The target is a UPAR/Ly6 domain-containing protein from Anabas testudineus.

Target sequence: MKTVILALLVLLVVNQSEGLRCRCGGKKICSSPIETCTRLADACGSIIITAGSMPSFSRGCVSSRDCMRMNYPGISSCHSCGFDLCN

Starting nanobody, numbered sequentially along the chain: QVQLAETGGGLVQPGGARTLSCAASESIFSIHDMGWYRQAPGKPRELVAEISRGGTTNYGDSLKGRFTISRDNAANTVNLQMNNLAPEDTALYYCNAKGWRDGSFQFYWGQGTQVTVSS

The predicted pose of the binder on its target:
Amino acid sequence: MKTVILALLVLLVVNQSEGLRCRCGGKKICSSPIETCTRLADACGSIIITAGSMPSFSRGCVSSRDCMRMNYPGISSCHSCGFDLCN
Amino acid sequence: QVQLAETGGGLVQPGGARTLSCAASESIFSIHDMGWYRQAPGKPRELVAEISRGGTTNYGDSLKGRFTISRDNAANTVNLQMNNLAPEDTALYYCNAKGWRDGSFQFYWGQGTQVTVSS
Repeated sequence: MKTVILALLVLLVVNQSEGLRCRCGGKKICSSPIETCTRLADACGSIIITAGSMPSFSRGCVSSRDCMRMNYPGISSCHSCGFDLCN
Repeated sequence: QVQLAETGGGLVQPGGARTLSCAASESIFSIHDMGWYRQAPGKPRELVAEISRGGTTNYGDSLKGRFTISRDNAANTVNLQMNNLAPEDTALYYCNAKGWRDGSFQFYWGQGTQVTVSS
């Protein structure tokens, strides 16, 4: 009885200890198609640079605050979200 | 705070030429794509030119042929040569640096340098 409850509590703690997981790709050079964010990156982001003749797409861990500062009409957009693999 | 320092703005006559320069720290310059954007009053900011770390260039659609971007890796500067300037080129010109670093995307602007083409 108590051993099963303790095992469930350990599983819950382990699952909560991992950082946010985000898809990584596009123009960003990634070691894996999924990356775990550092504590400085609180969101998953998708970034489109639309300016000029060669638009680019990338995605990965971002700061949500920095992402909000990257929205310039006709130049760039950043969308962020706060749950695993939401990008 | 990251600093991008633009120089070279000022008043120029129609048909004239001007070179803008943007200095950045080595840590910014060596990792980021560098570029120039401009914003005229009442208009959105638009790409003028950008150059990757590897030297690949990208120009705004209406500006090809008159403007040339280059990078000087020894001086940590990116330069914009502007030729045959016209009144419609009057704008605040911004240096830009962007790229992935330290597990996040970085996107920096300078304060801008004014170029005014007299009518």

All structures and binding effects described here come from computation, and none has been measured.

The first mutant carries two edits in the binder's CDR3, Lys98 to Asp and Trp100 to Asp. Predicted binding is reduced. In the starting design, Lys98 rests against the target's Ile49, while Trp100 lies across target residues Lys28, Ile47, Ser58, Arg59, Gly60 and Val62 and hydrogen-bonds to Ser58. The mutant cannot be placed on the target with confidence. Short, charged side chains are probably poor substitutes for this packing, though the two effects cannot be separated. The starting design remains the parent sequence, the best so far and the basis for further edits.

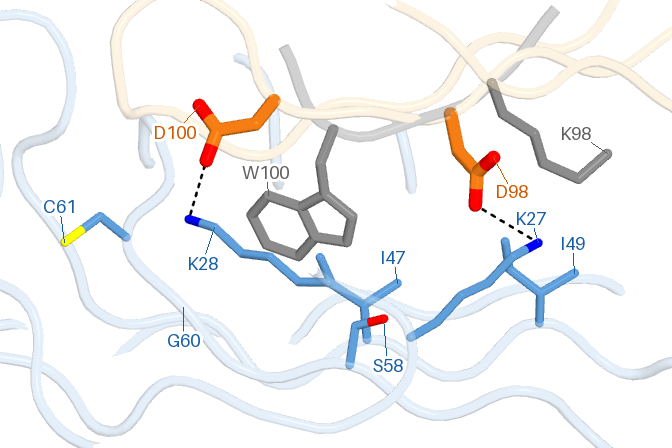
Lys98 to Asp and Trp100 to Asp near the target's Lys28, Ile47, Ile49 and Ser58, with old side chains in gray, new ones in orange and target residues in blue. Each close-up shows one of several predicted models, with close polar atoms joined by dashes; the description keeps to bonds found in a majority of the models.

Next, Asn58 in CDR2 is changed to Asp, and predicted affinity increases. Asn58 hydrogen-bonds to Ser53 in a target loop, including to its backbone. Asp keeps these bonds and also settles against the target's Gly52. The two side chains are almost the same size, but a carboxylate is a stronger hydrogen-bond acceptor than an amide, which may suit this loop. Asp58 joins the parent sequence.

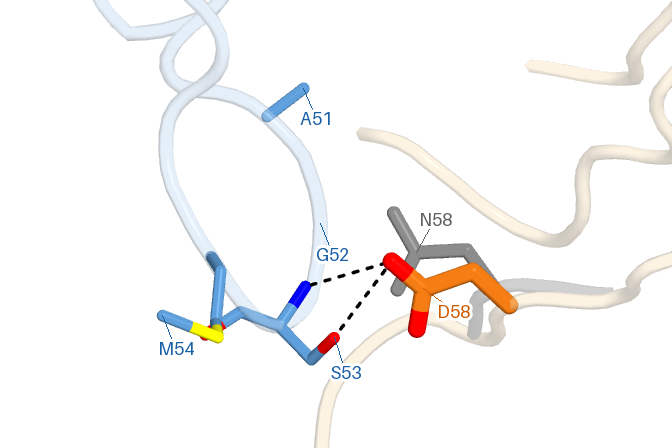
Asn58 to Asp beside the target's Ala51, Gly52 and Ser53.

Returning Asp58 to Asn while changing Phe105 in CDR3 to Leu gives a mutant that ranks far worse. Asn58 holds on to the target's Ser53 but loses the backbone bond and the contact with Gly52. Leu105 touches the target's Ile47 and Met70, as Phe did, yet the binder's Phe107 slips away from target Ser76. Undoing the earlier gain presumably explains part of the drop, and Leu may fill its site less well than a flat ring. Neither edit is kept.

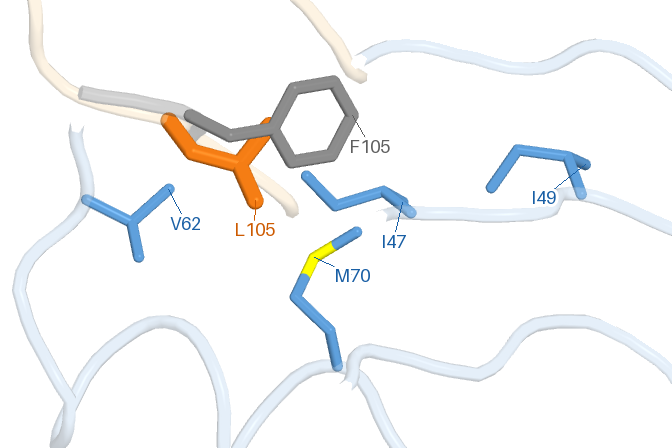
Phe105 to Leu among the target's Ile47, Ile49, Val62 and Met70.

Asp58 to Ala, on its own, is predicted to be deleterious. A methyl group cannot form hydrogen bonds, and Ala58 only grazes the target's Ser53, where Asp was bonded to the loop and fitted against Gly52. The polar end of the side chain appears to matter, and Asp stays.

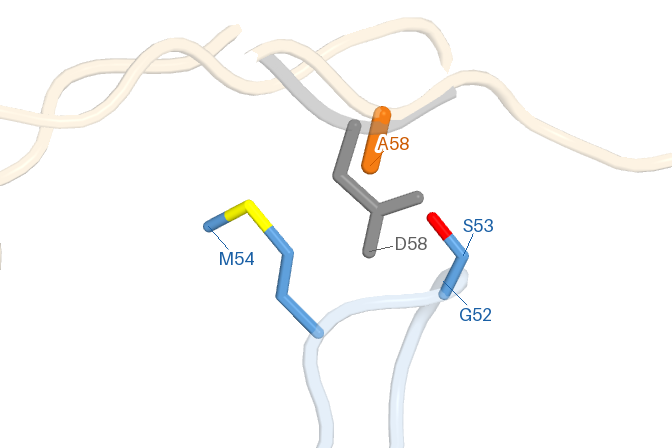
Asp58 to Ala next to the target's Gly52 and Ser53.

Another mutant pairs Asp33 to Asn in CDR1 with Trp100 to Phe. Predicted affinity decreases sharply. The neutral Asn33 gives up a salt bridge to the target's Lys27. Phe100, smaller than Trp and lacking its ring NH, reaches only target Lys28 and Ser58 and makes no hydrogen bond. The backbone of the binder's Gly103 gains a bond to Lys28, which evidently does not compensate. Either edit could be responsible, and both are dropped.

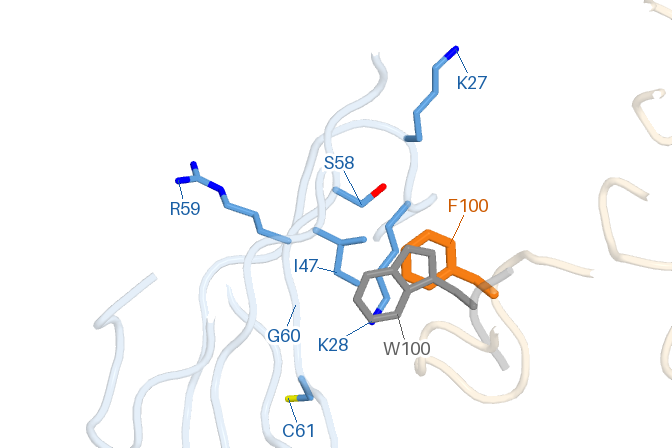
Trp100 to Phe near the target's Lys28, Ile47, Ser58 and Gly60.

With Thr56 to Ser in CDR2, predicted binding is essentially unchanged. Neither side chain makes a lasting contact with the target, so removing a methyl group here has little to disturb. The parent sequence retains Thr56.

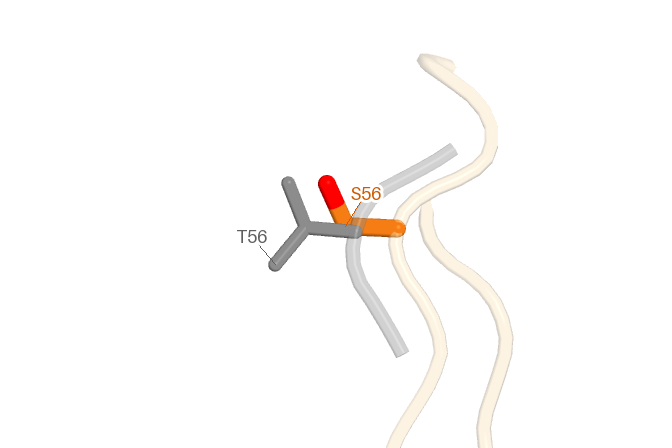
Thr56 to Ser, with no target residue near enough to be drawn.

His32 to Pro in CDR1 is combined with Gln106 to Leu in CDR3, and the mutant is far superior by the score. Contacts do not explain this, since neither position engages the target steadily before or after. Proline restricts the backbone, and Leu106 sits between the target-facing Phe105 and Phe107, so either might help hold a loop in a useful shape. That is conjecture, and the gain can be assigned only to the pair. Both edits enter the parent sequence, alongside Asp58.

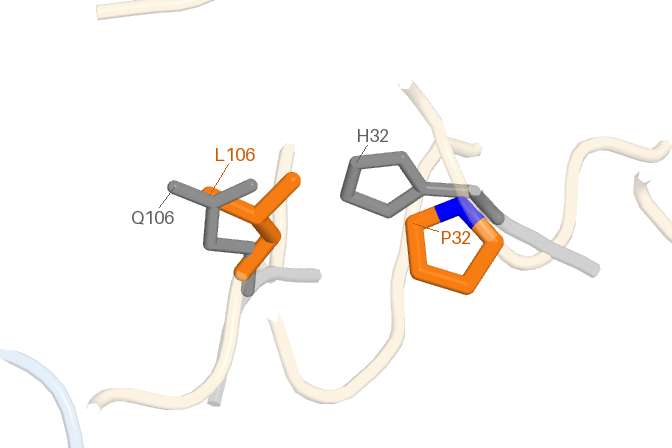
His32 to Pro and Gln106 to Leu, with no target residue within drawing range.

Gly103 to Met, in CDR3, is predicted to be neutral. Gly103 only brushes the target's Cys61, whereas the long Met side chain reaches target Thr38. There seems to be room for a side chain here, but an added contact need not bring a benefit. The edit is not carried forward.

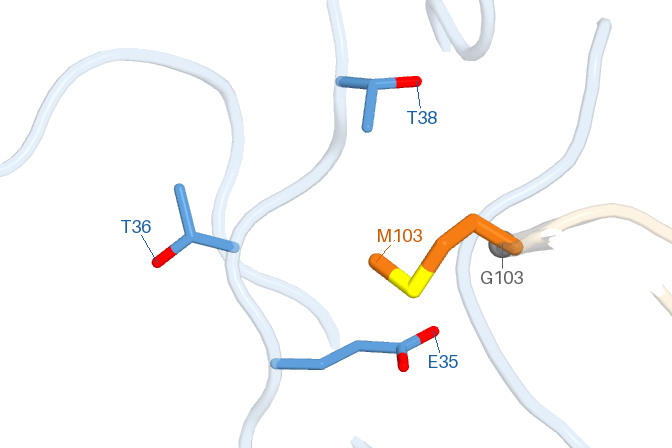
Gly103 to Met near the target's Glu35, Thr36 and Thr38.

When Phe105 is changed to Arg, predicted binding is greatly reduced. Arg still lies against the target's Ile47 and Met70, so the partners are the same and the difference is probably chemical. Both are nonpolar, and neither can repay the cost of drawing a charged group out of water. Phe105 is retained.

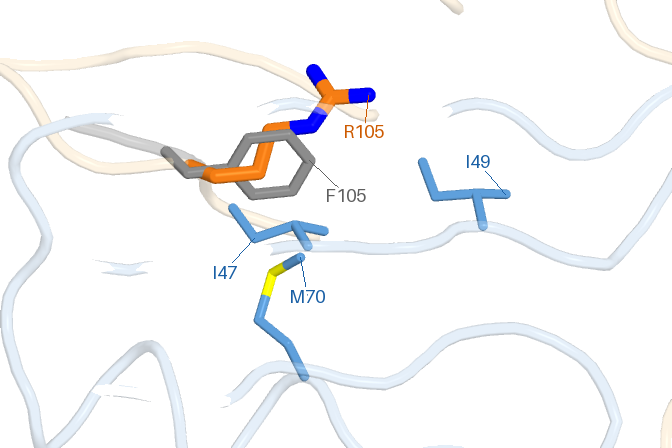
Phe105 to Arg facing the target's Ile47, Ile49 and Met70.

The following mutant has Asp58 to Tyr and Trp100 to Tyr. It ranks worse than the parent sequence. Tyr58 leans on the target's Gly52 and Ser53 without hydrogen-bonding to them. Tyr100 keeps a hydrogen bond to target Ser58 and still meets Lys28, but leaves Ile47, Arg59, Gly60 and Val62. Elsewhere, binder Gly103 bonds to target Lys28 and binder Phe105 gains target Ile49, while binder Leu47 loses target Ala51. Both edited sites give up interactions, so either may contribute, and neither edit is adopted.

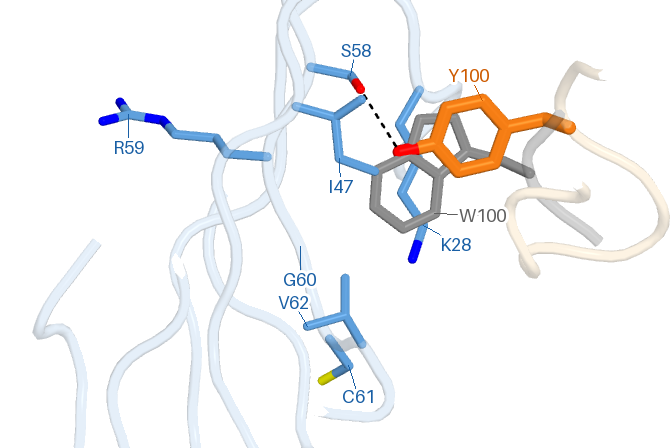
Trp100 to Tyr beside the target's Lys28, Ile47, Ser58 and Val62.

Asp58 to Asn is now made alone, and the mutant is inferior by the score. In this background Asn makes only glancing contact with the target's Ala51, Gly52 and Ser53, and the hydrogen bonds are gone. Asn did form them in the starting design, so it is capable of bonding here, but Asp seems to do so more dependably and is kept.

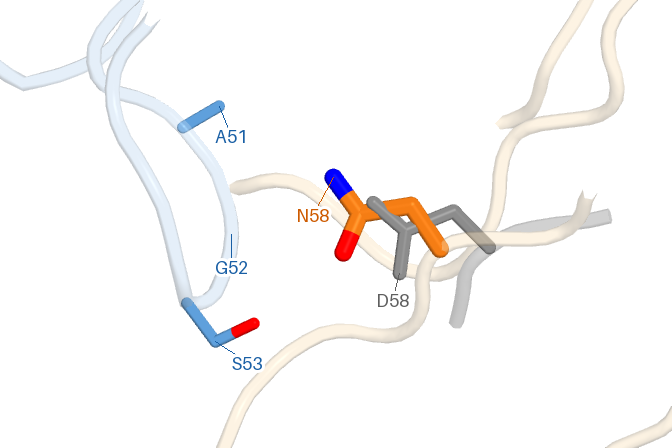
Asp58 to Asn alongside the target's Ala51, Gly52 and Ser53.

Combining Asp58 to Asn with Gly103 to Asn also decreases predicted affinity. Asn58 again sits loosely by the target loop. Asn103 hydrogen-bonds to the target's Lys28 and touches Thr38, yet the outcome resembles that of Asn58 alone. The new bond apparently cannot make up for the loss of Asp, and the parent sequence stands.

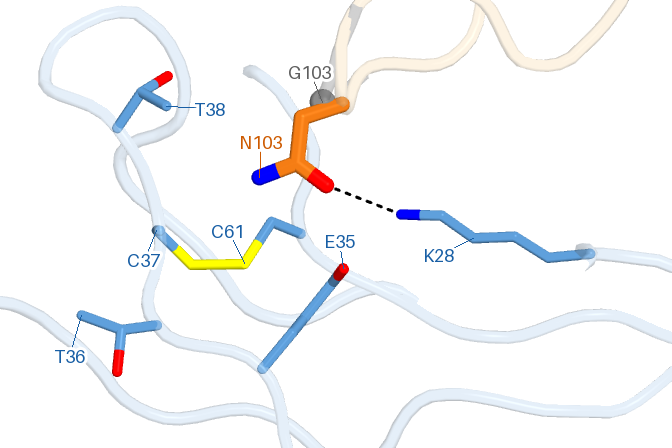
Gly103 to Asn near the target's Lys28, Thr38 and Cys61.

The single edit Trp100 to Thr is predicted to be strongly deleterious. Thr scarcely reaches the target's Lys28, and the broad contact with the strand residues Ile47, Ser58, Arg59, Gly60 and Val62 disappears, along with the hydrogen bond. Binder Phe107 picks up target Ile49, to no evident benefit. Because glycine has no side chain, Gly60 likely offers a flat surface that a large ring can cover and a small branched residue cannot. Trp100 stays.

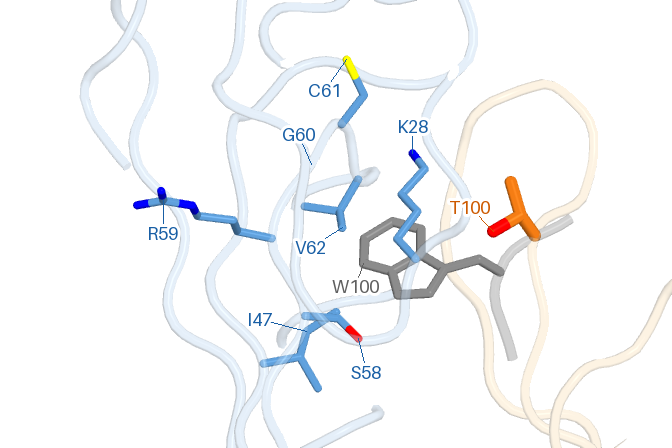
Trp100 to Thr opposite the target's Lys28, Ile47, Ser58, Gly60 and Val62.

Asp58 to Glu together with Phe107 to Lys in CDR3 ranks much worse. In the parent sequence, Phe107 nestles against the target's Met70, Tyr72 and Ser76. The mutant yields no reliable bound arrangement, so its contacts cannot be read. Glu preserves the charge of Asp but is longer, and Lys brings a charge to a largely nonpolar site. Either mismatch is plausible, and both edits are discarded.

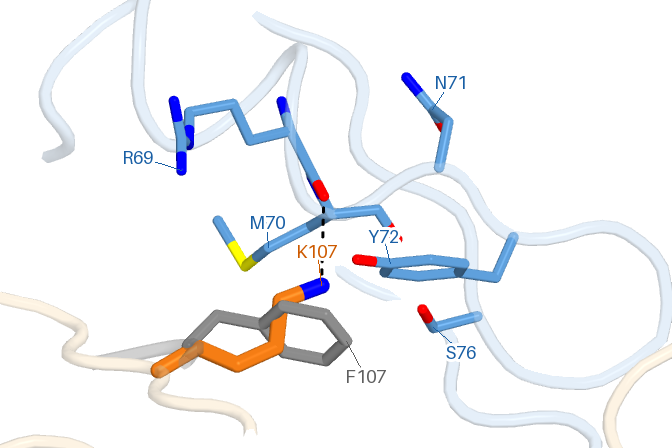
Phe107 to Lys near the target's Met70, Tyr72 and Ser76.

With Lys98 to Tyr and Gly103 to Tyr, predicted affinity decreases steeply. Tyr98 meets the target's Ile49 as Lys did, Tyr103 reaches target Leu40, and binder Phe107 also gains Ile49. The contacts therefore offer no clear reason for the fall. Position 103 tolerated Met, which casts some suspicion on the rigid ring at 98, but neither Tyr is tested alone. The parent sequence keeps Lys98 and Gly103.

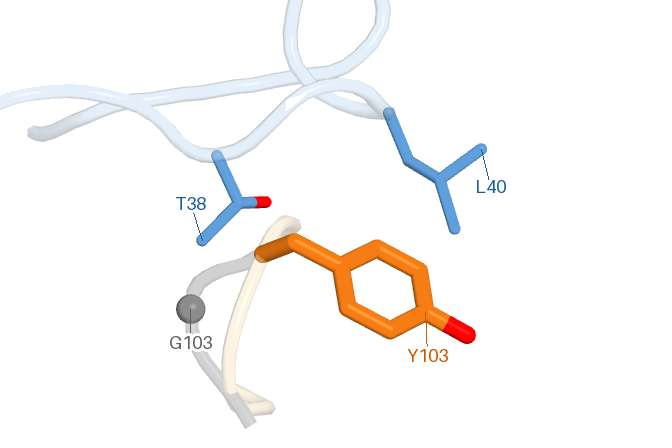
Gly103 to Tyr beside the target's Thr38 and Leu40.

A mutant with Asp58 to Ser and Gly103 to Trp is inferior by the score. Ser58 makes only faint contact with the target's Gly52 and no longer bonds to Ser53, perhaps because it is too short. Trp103 spreads over target Thr38 and Leu40. As with Asn103, extra contact from this position fails to rescue a mutant lacking Asp58, and neither edit is retained.

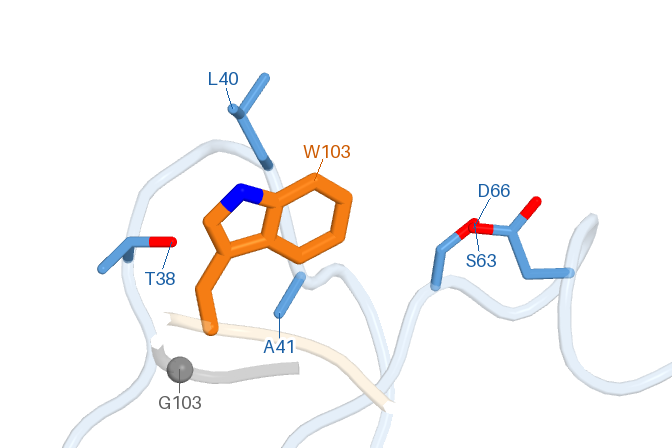
Gly103 to Trp near the target's Thr38, Leu40 and Ala41.

Histidine is introduced at two sites, Asp58 to His and Phe107 to His. Predicted binding is markedly reduced. His58 keeps only the bond to the backbone of target Ser53. His107 still touches target Met70 but loses Tyr72 and Ser76, which suggests that a smaller, more polar ring fits this patch poorly. The share of each edit is unknown, and the parent sequence is left as it is.

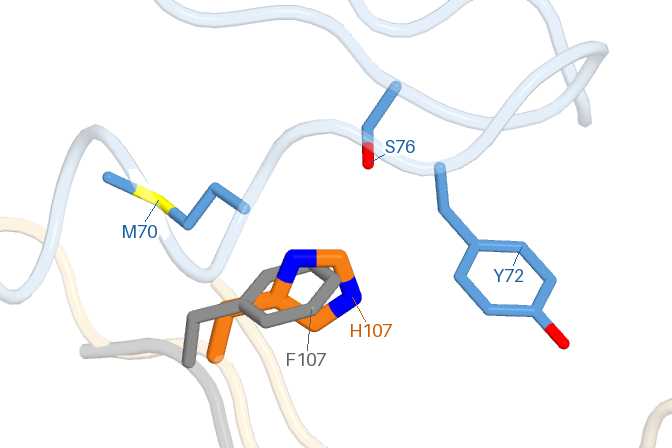
Phe107 to His facing the target's Met70, Tyr72 and Ser76.

Trp100 to Phe with its CDR3 neighbour Ser104 to Gly is predicted to be highly deleterious. Phe100 covers the target's Lys28, Ile47, Ser58 and Gly60, but misses Arg59, Val62 and the hydrogen bond. Ser104 lightly touched target Cys61, Val62 and Ser63, and Gly stays near only Cys61. The smaller ring fits the pattern of earlier losses at position 100, although glycine may also loosen the loop. Both edits are set aside.

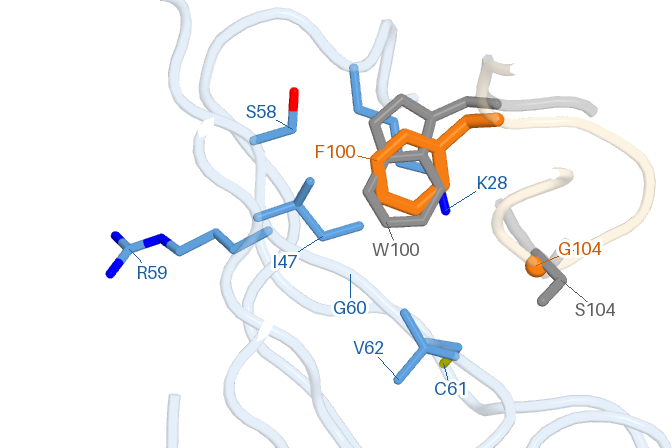
Trp100 to Phe and Ser104 to Gly near the target's Lys28, Ile47, Ser58, Cys61 and Val62.

Pro32 to Asn is paired with Leu106 to Thr, and the mutant ranks far worse. Neither position has a steady contact with the target in either design, so contacts again give no explanation. The result agrees with the earlier gain at these same positions and points to an indirect effect, possibly on loop shape, without showing which position matters more. Pro32 and Leu106 remain.

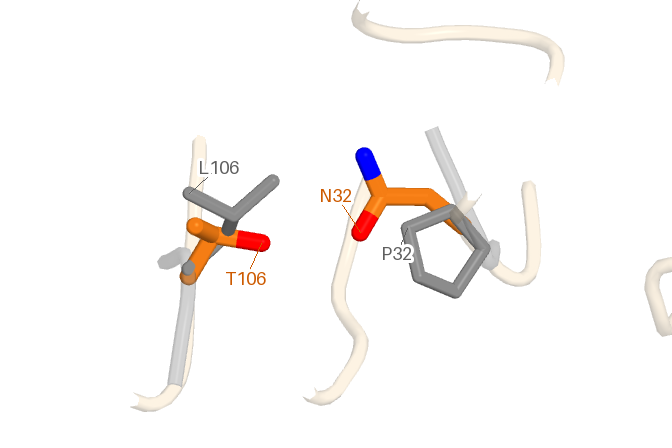
Pro32 to Asn and Leu106 to Thr, with no target residue close enough to show.

The best design overall carries His32 to Pro, Asn58 to Asp and Gln106 to Leu. It ranks far better than the starting design, and its interface is predicted with confidence.

Final sequence: QVQLAETGGGLVQPGGARTLSCAASESIFSIPDMGWYRQAPGKPRELVAEISRGGTTDYGDSLKGRFTISRDNAANTVNLQMNNLAPEDTALYYCNAKGWRDGSFLFYWGQGTQVTVSS

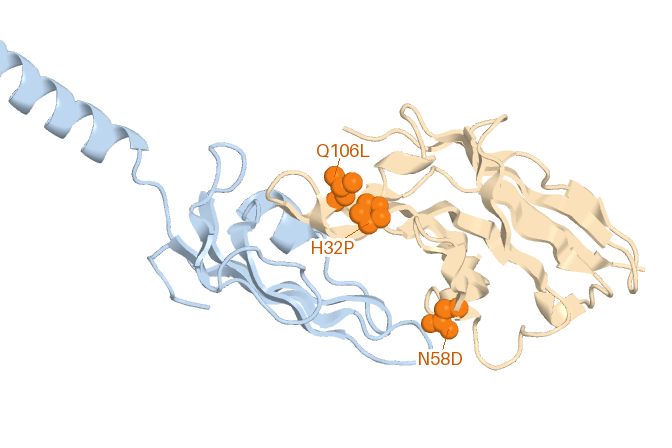
The whole final complex, with the target in pale blue, the binder in pale orange and the side chains that differ from the start as orange spheres.

Against this target, the predictions favor a CDR3 rich in aromatic side chains. Position 100 is best served by Trp, which spans the target's Lys28, Ile47 and the strand from Ser58 to Val62, and hydrogen-bonds to Ser58. Phe is favored at 105, against target Ile47 and Met70, and at 107, against target Met70, Tyr72 and Ser76, although 107 was changed only alongside other edits. The same caveat applies to Lys98, which lies on target Ile49. The binder's framework completes the surface with residues that were never varied: Tyr37 meets target Ala51 and Ile75, Arg45 meets Ile75, Leu47 meets Ala51, and Trp109 touches Ile75 and both rests on and hydrogen-bonds to Tyr72.

In CDR2, the predictions favor a short, negatively charged hydrogen-bond acceptor, Asp58, facing the target's Gly52 and Ser53. They also favor keeping Pro32 and Leu106 together, even though neither holds the target directly. Ser at binder position 56 and Met at 103 offer no predicted gain. The changes to avoid are a smaller side chain at 100, a charged or polar one in place of Phe105 or Phe107, and giving up Asp58 in exchange for new contacts from position 103.